# Fitting a helical minibinder to the loops of a DUF2958 protein

A site built almost entirely from loops poses an awkward chemical problem. Greasy side chains need covering, while the backbone groups and charged residues between them need either water or a polar partner. Here that site belongs to a bacterial DUF2958 domain-containing protein, and the binder is an 80-residue helical minibinder. All structures and binding outcomes below are computed predictions, not measurements.

Target sequence: MDEIAQTPMPLLTSNQREQLLANGRQPGRDHVPVVKFFNPVGIGTWLATELDADNDTCFGLADLGFPEIGSFSLEELASLSLPFGMHIERDILFTAVYPLSAYAEAAHEAGSITTAIRILSNAARLGARRGPDAFPPLAETRNPIGTHRANAPPSSASSA

Starting binder: MLTPEELEREQEYDRRRYRRLAARLKEPANRAELRRLVPGMDVDEFIDVAERAAAKGADEAALRRFGEFRDELRRAVAQQ

A model of the two together, with the target as the first chain:
């Protein structure tokens, strides 16, 4: 059935790309994540909220062992060859309802984006009720705009 | 969002992913690659639990054991 590898699944649908580009034209806002990428056989989870006009540089939350807000390259993700002939995948079931800062806070507290997503998904399903770990008391969450953007995760030594 | 149909769709998506991983690991080259990445891993058991996790109605023990194997693999890959 799946013996024919269709063309590799694109990391973005057309609608996702349009939304990310629109968000990228408003970098002063704390956008809701549009798409999640993940490594199916290793470490790596990425939430993207913005895409630059170059159609390659995303901004969001990346977890390569510790969650970090910053930029990362779609081409770099698409080009990764993972064990067993696998590639970075887009999570077609991902839905976000909170701004990026909420996912970042939950991920820093929990130590992982995956756990943060589960916590916030559960909180959203429970409505106004907050579970013990859903929203840890916020330290000060400050301006999410560019002055706090980090570079791409270390695996991309692109600045070198 | 928690309609029975929506829940089943999410579970079936996960089952397809686990099934794909199990199928990839059955290929001799990938089996050999896994042994090199995690020399102590019981590859046959990992494939077996991935298939059990892919089955409809997989029990919690199978899902937990599968997660342990995936965590071990993730740690090994991170240490390269």
């Amino acid at each position: 059935m799946d013996e024919i590898a269709q063309t590799p699944m694109p990391l973005l649908t057309s609608n996702q790309r349009e939304q990310l580009l629109a968000n990228g034209r408003q970098p002063g806002r704390d956008h809701v994540p549009v798409v999640k990428f993940f490594n199916p056989v290793g470490i790596g989870t990425w939430l993207a909220t913005e895409l630059d006009a170059d159609n390659d540089t995303c901004f969001g939350l990346a977890d390569l062992g510790f969650p970090e807000i910053g930029s990362f390259s779609l081409e770099e993700l698409a080009s990764l060859s993972l064990p067993f002939g696998m590639h970075i995948e887009r999570d077609i079931l991902f839905t976000a309802v909170y701004p990026l800062s909420a996912y970042a806070e939950a991920a820093h507290e929990a130590g992982s984006i995956t756990t943060a997503i589960r916590i916030l998904s559960n909180a959203a399903r429970l409505g106004a009720r907050r579970g013990p770990d859903a929203f840890p008391p916020l330290a000060e969450t400050r301006n999410p705009i560019g002055t706090h953007r980090a570079n791409a995760p270390p695996s991309s030594a692109s600045s070198a | 969002m928690l309609t029975p149909e929506e829940l089943e769709r999410e579970q079936e998506y996960d089952r397809r992913r686990y099934r794909r991983l199990a199928a990839r690991l059955k290929e001799p080259a990938n089996r050999a690659e896994l042994r090199r990445l995690v020399p102590g891993m019981d590859v046959d058991e990992f494939i077996d639990v991935a298939e059990r996790a892919a089955a409809k109605g997989a029990d919690e023990a199978a899902l937990r054991r599968f997660g342990e194997f995936r965590d071990e693999l993730r740690r090994a890959v991170a240490q390269q």

Each mutant is made from the best design so far and compared with it. Target residues are labelled as such, and all others belong to the binder.

## Helix 1 and the pocket around target F84

The Y13F mutant is predicted to bind about as tightly as the starting design. Y13, on helix 1, lies against target I92 and L93. Phenylalanine keeps those contacts and also reaches target F38 and D91, so the ring alone seems sufficient in this background. With no gain, the tyrosine stays.

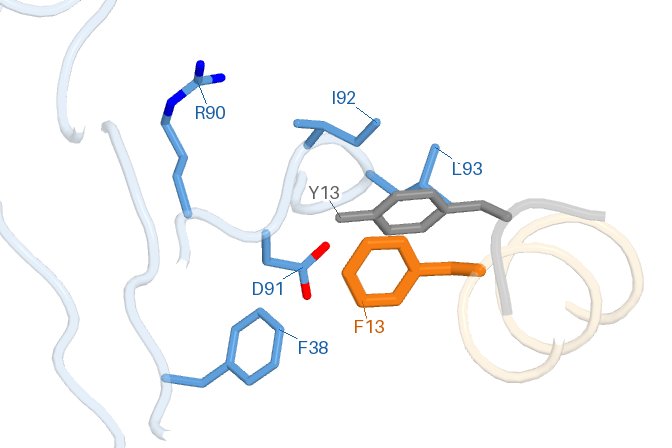
Y13F beside target F38, D91, I92 and L93, with the old side chain in gray, the new one in orange and target residues in blue. In every panel, a dashed line is a polar contact in that particular model; the text counts only contacts that most of the models share.

Following L25F, predicted affinity falls sharply. L25 on helix 1 joins N30, E33, L34 and L37 on helix 2 and L73 on helix 4 in surrounding target F84. The mutant has no reliable bound structure, but a plausible reading is that the larger ring takes space that the target's phenylalanine needs.

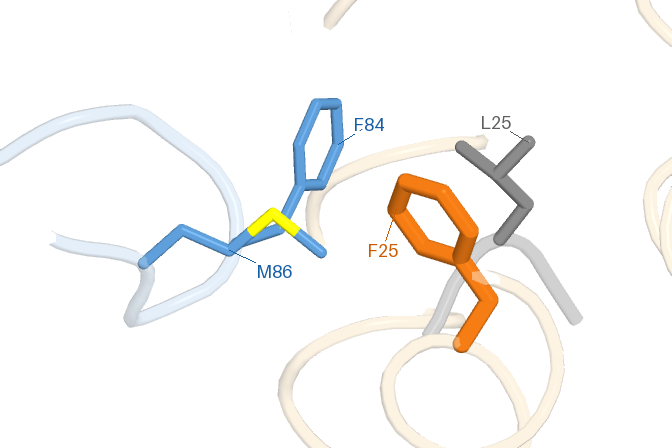
L25F with target F84 and M86.

With E33D, the binder appears to bind less tightly in the model. E33 rests against target P83 and F84 and hydrogen bonds to the latter's backbone. Aspartate keeps the charge but is one methylene shorter, so it may fall short of that backbone, although the mutant's placement is too uncertain to tell.

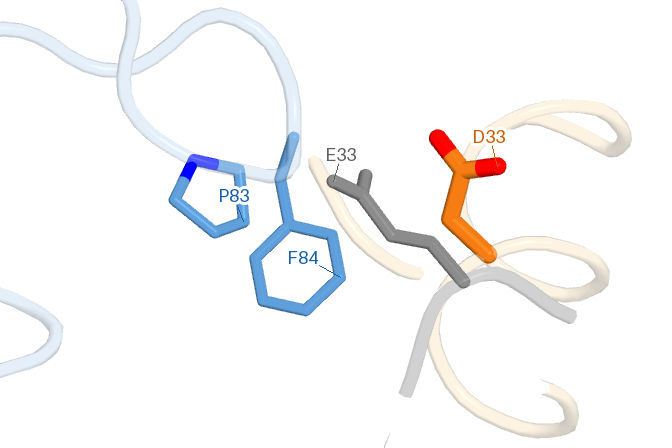
E33D with target P83 and F84.

Bearing L73A, the binder is predicted to bind far less strongly. L73 supplies the helix 4 side of the pocket around target F84, and no dependable complex emerges with alanine. Removing most of the side chain probably leaves a gap beside the target's ring.

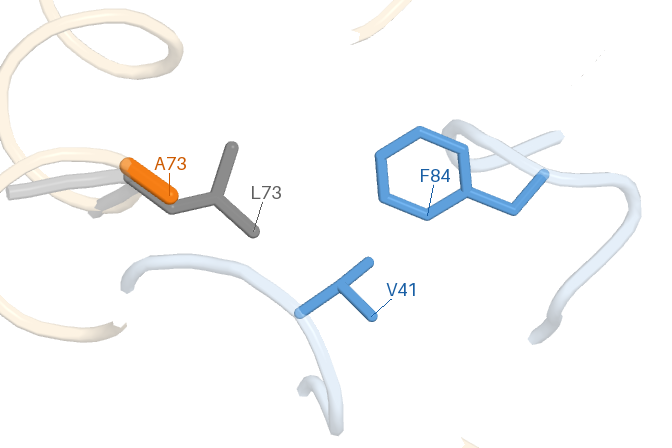
L73A laid onto the earlier design's pose, with target V41 and F84.

The L37I mutant is predicted to bind more tightly than the starting design. Leucine touches target P83 and F84, whereas isoleucine in this structure touches only the proline. The swap keeps size and hydrophobicity while moving the branch nearer the backbone, but the contacts do not explain the gain. L37I is carried forward in the best design so far.

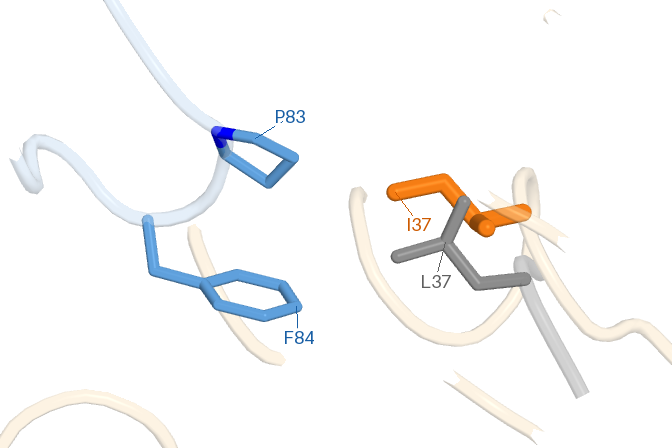
L37I with target P83 and F84.

## The target-facing sides of helices 1 and 2

Following Y13F, now made alongside I37, computed affinity drops steeply. The tyrosine lies against target I92 and L93, but the phenylalanine version cannot be placed with confidence. The contacts offer no clear reason for the difference from the earlier attempt. A mutation that looks harmless in one background need not be harmless in another.

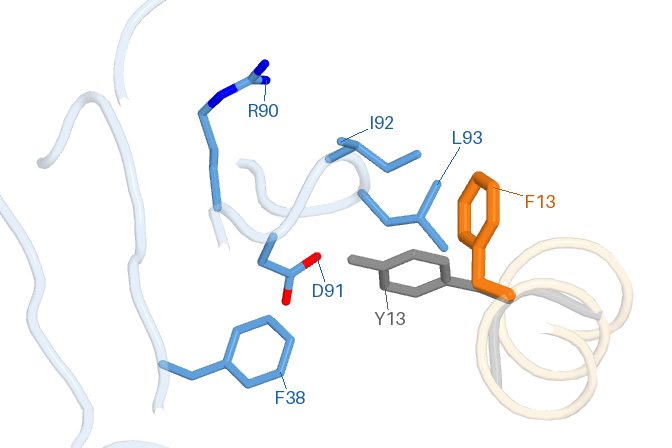
Y13F laid onto the earlier design's pose, with target F38, R90, I92 and L93.

With R24A, the modelled binder appears to bind much less tightly. R24 on helix 1 only grazes target Q6, F84 and G85, yet the alanine mutant has no convincing bound position. Such light contacts hardly explain the loss, though the long side chain may help shield the pocket's edge.

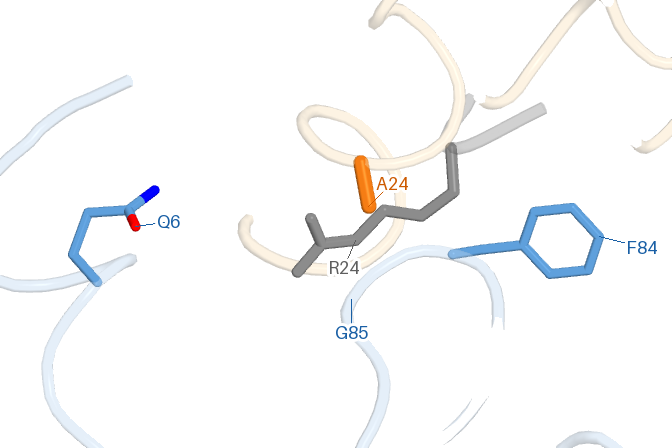
R24A with target Q6, F84 and G85.

Bearing R17W+L25Y+N30M, the binder is expected to bind far less strongly. R17 on helix 1 leans on target F38, while L25 and N30 flank target F84. The mutant yields no trustworthy arrangement. An aromatic residue at position 25 recalls L25F and may crowd the pocket, but none of these mutations can be blamed individually.

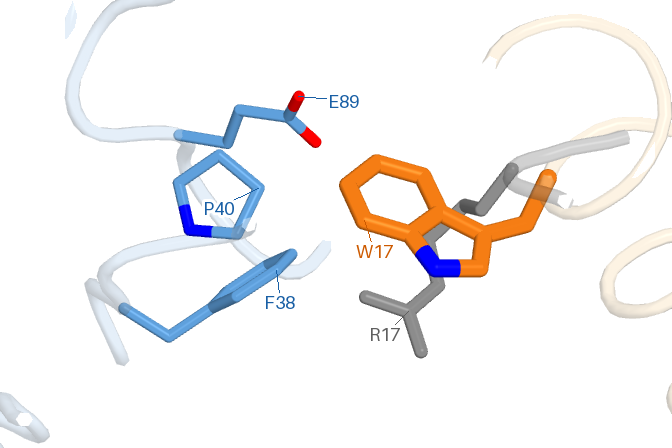
R17W laid onto the earlier design's pose, with target F38, P40 and E89.

The N30Y+E33K+V77F mutant is predicted to bind much less tightly than the best design so far. N30 and E33 both meet target F84, with E33 bonding to its backbone, and V77 on helix 4 just brushes target V41 and P83. Where the mutant sits is unclear. Added aromatic bulk and a charge reversal could together disturb the fit around this loop.

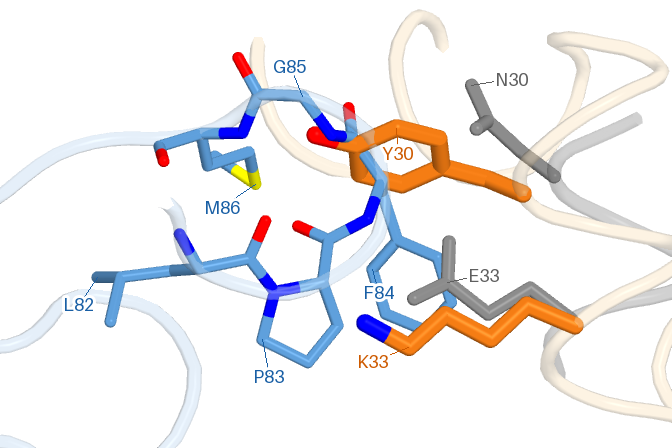
N30Y and E33K laid onto the earlier design's pose, with target P83, F84, G85 and M86.

## Helices 1 and 4 and the pocket rim

Following R20K+F69Y+R74K, predicted affinity increases. On helix 1, K20 keeps the arginine's salt bridge to target E89 and adds contact with target M86. On helix 4, K74 touches target V41 as well as target G42, which R74 already reached. Position 69 makes no consistent target contact with either ring.

Lysine's slim, flexible chain may settle against these nonpolar neighbours more easily while preserving the charge, but the credit cannot be divided among the mutations. All three join L37I in the best design so far.

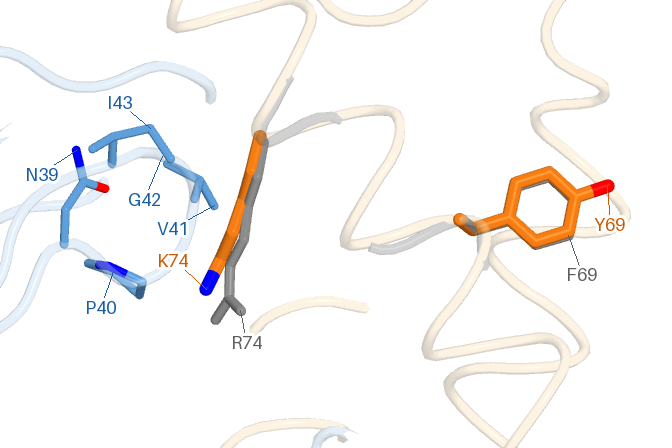
R74K and F69Y, with the old binder laid onto the new pose, shown with target P40, V41, G42 and I43.

With Y13I, the binder appears to bind far less tightly in the prediction. Y13 now hydrogen bonds to the backbone of target R90 and I92, besides covering target I92 and L93. Isoleucine retains only the contact with target L93, and the binder shifts. A short, branched side chain probably cannot replace the ring's reach, and it has no hydroxyl to offer.

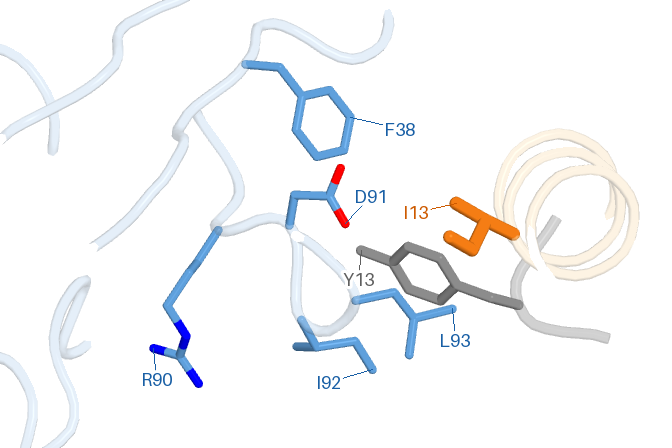
Y13I with target R90, D91, I92 and L93.

Bearing E6I+L25F+I37F, the binder is computed to bind much less strongly. E6 on helix 1 has no lasting contact with the target, whereas L25 touches target F84 and I37 now touches both target P83 and F84. No reliable complex is found for the mutant. L25F was already damaging alone and could suffice here, so this says little about the other mutations.

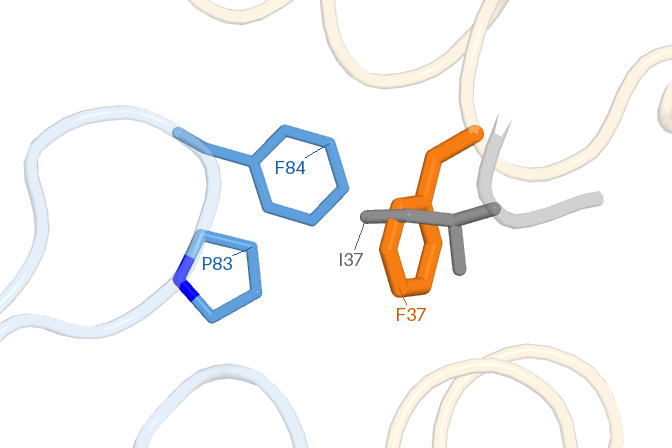
I37F with target P83 and F84.

The N30G mutant is predicted to bind far less tightly than the best design so far. Asparagine sits against target F84, while glycine scarcely reaches it. The likely cost is a missing piece of pocket wall, and glycine's flexibility may also loosen helix 2. Even a polar side chain can help enclose an aromatic ring.

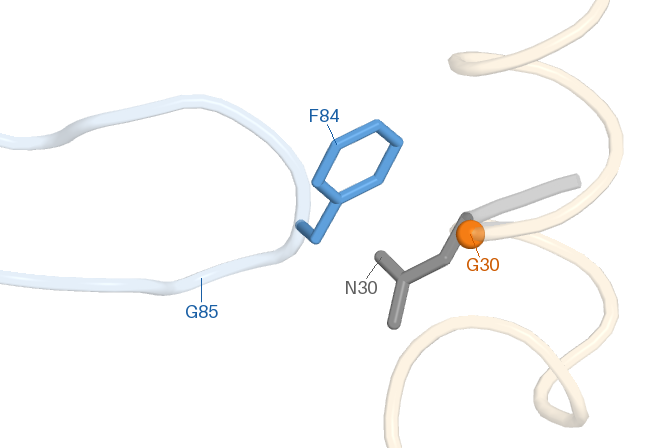
N30G with target F84 and G85.

## Charged and polar side chains on helices 1 and 4

Following R9K+R17E+R24E, modelled affinity decreases greatly. Beforehand, R9 skims target L93, R17 lies against target F38, and R24 hydrogen bonds to the backbone of target G85. Afterwards there is no well-defined bound position. Glutamate lacks arginine's length and hydrogen bond donors, and extra negative charge may be unwelcome near target E89, though the individual effects are unresolved.

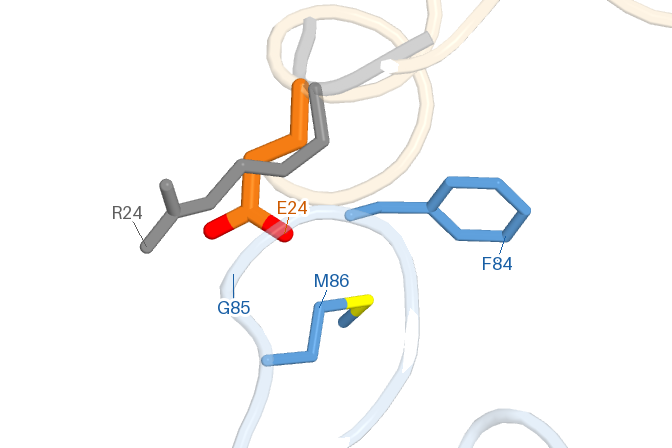
R24E laid onto the earlier design's pose, with target F84, G85 and M86.

With Y13F, this time in the design carrying K20, I37, Y69 and K74, the binder appears to bind less tightly in the model. Phenylalanine still covers target I92 and L93 but loses the hydrogen bonds to the backbone of target R90 and I92. This suggests that the hydroxyl is useful when it finds partners. In the starting design it made no such bonds and was dispensable, although this does not account for the steep loss with I37 alone.

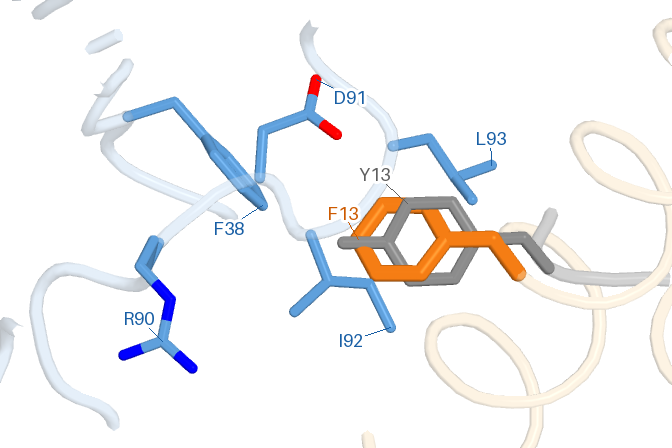
Y13F with target R90, D91, I92 and L93.

Bearing R70M, the binder is predicted to bind more strongly. R70 on helix 4 has no stable target partner, whereas methionine settles against target F135. A flexible, uncharged thioether is a good match for an aromatic ring.

The binder also shifts on the target. L2 meets target G127, Y13 reaches target P132, and D14 forms a salt bridge with target R130, while R17 leaves target F38. The gain may therefore reflect this wider rearrangement as well as the methionine's own contact. R70M is carried forward.

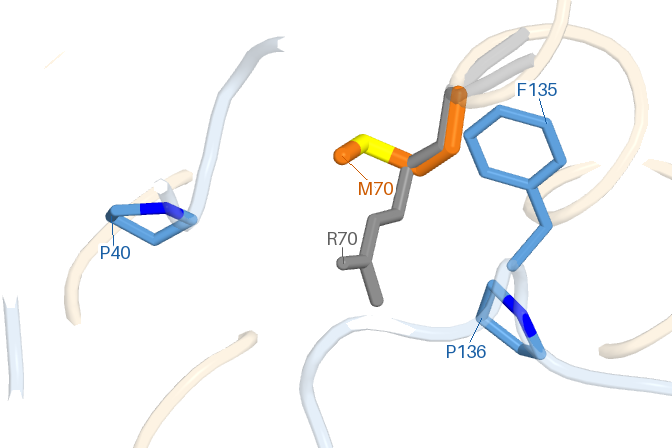
R70M, with the old binder laid onto the new pose, beside target P40, F135 and P136.

The Y13Q+R24F+M70Q mutant is predicted to bind much less tightly than the best design so far. Y13 has its backbone hydrogen bonds and contacts with target I92, L93 and P132, R24 now lies along target F84 and M86, and M70 meets target F135. The mutant cannot be positioned reliably. Glutamine probably covers nonpolar surfaces poorly, and phenylalanine may fit the pocket rim badly, but the effects cannot be separated.

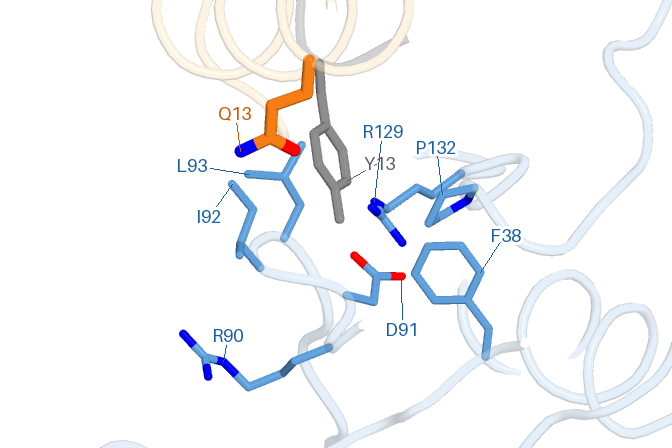
Y13Q laid onto the earlier design's pose, with target R90, I92, L93 and P132.

## The whole interface

The best design overall is R20K+L37I+F69Y+R70M+R74K. It is predicted to bind far more tightly than the starting design, and its interface is modelled with confidence.

Final binder: MLTPEELEREQEYDRRRYRKLAARLKEPANRAELRRIVPGMDVDEFIDVAERAAAKGADEAALRRFGEYMDELKRAVAQQ

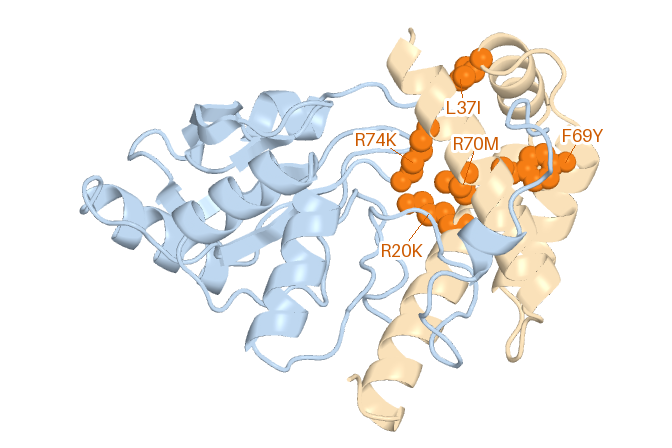
The final complex, with the target in pale blue, the binder in pale orange and side chains that differ from the start as orange spheres.

The predictions favor a closely fitted pocket for target F84, built from L25, L34, I37 and L73 and edged by R24, N30 and E33. Its lining should be aliphatic and of medium size, with isoleucine preferred to leucine at 37 and a glutamate at 33 long enough to reach the target backbone.

Along helix 1, they favor tyrosine at 13, offering a ring to target I92 and L93 and a hydroxyl to the nearby backbone. Complementary charges accompany it in the final model: K20 pairs with target E89, E10 with target R129, and D14 with target R130. On helix 4, they favor methionine at 70 against target F135. K74 lies beside target V41, G42 and F135, though its benefit is seen only together with K20 and Y69.

The changes to avoid, on these predictions, are aromatic bulk at 25, shorter side chains at 24, 30, 33 or 73, and replacement of Y13. Charge reversals at 17, 24 and 33 also look risky, although they appear only in combination with other mutations.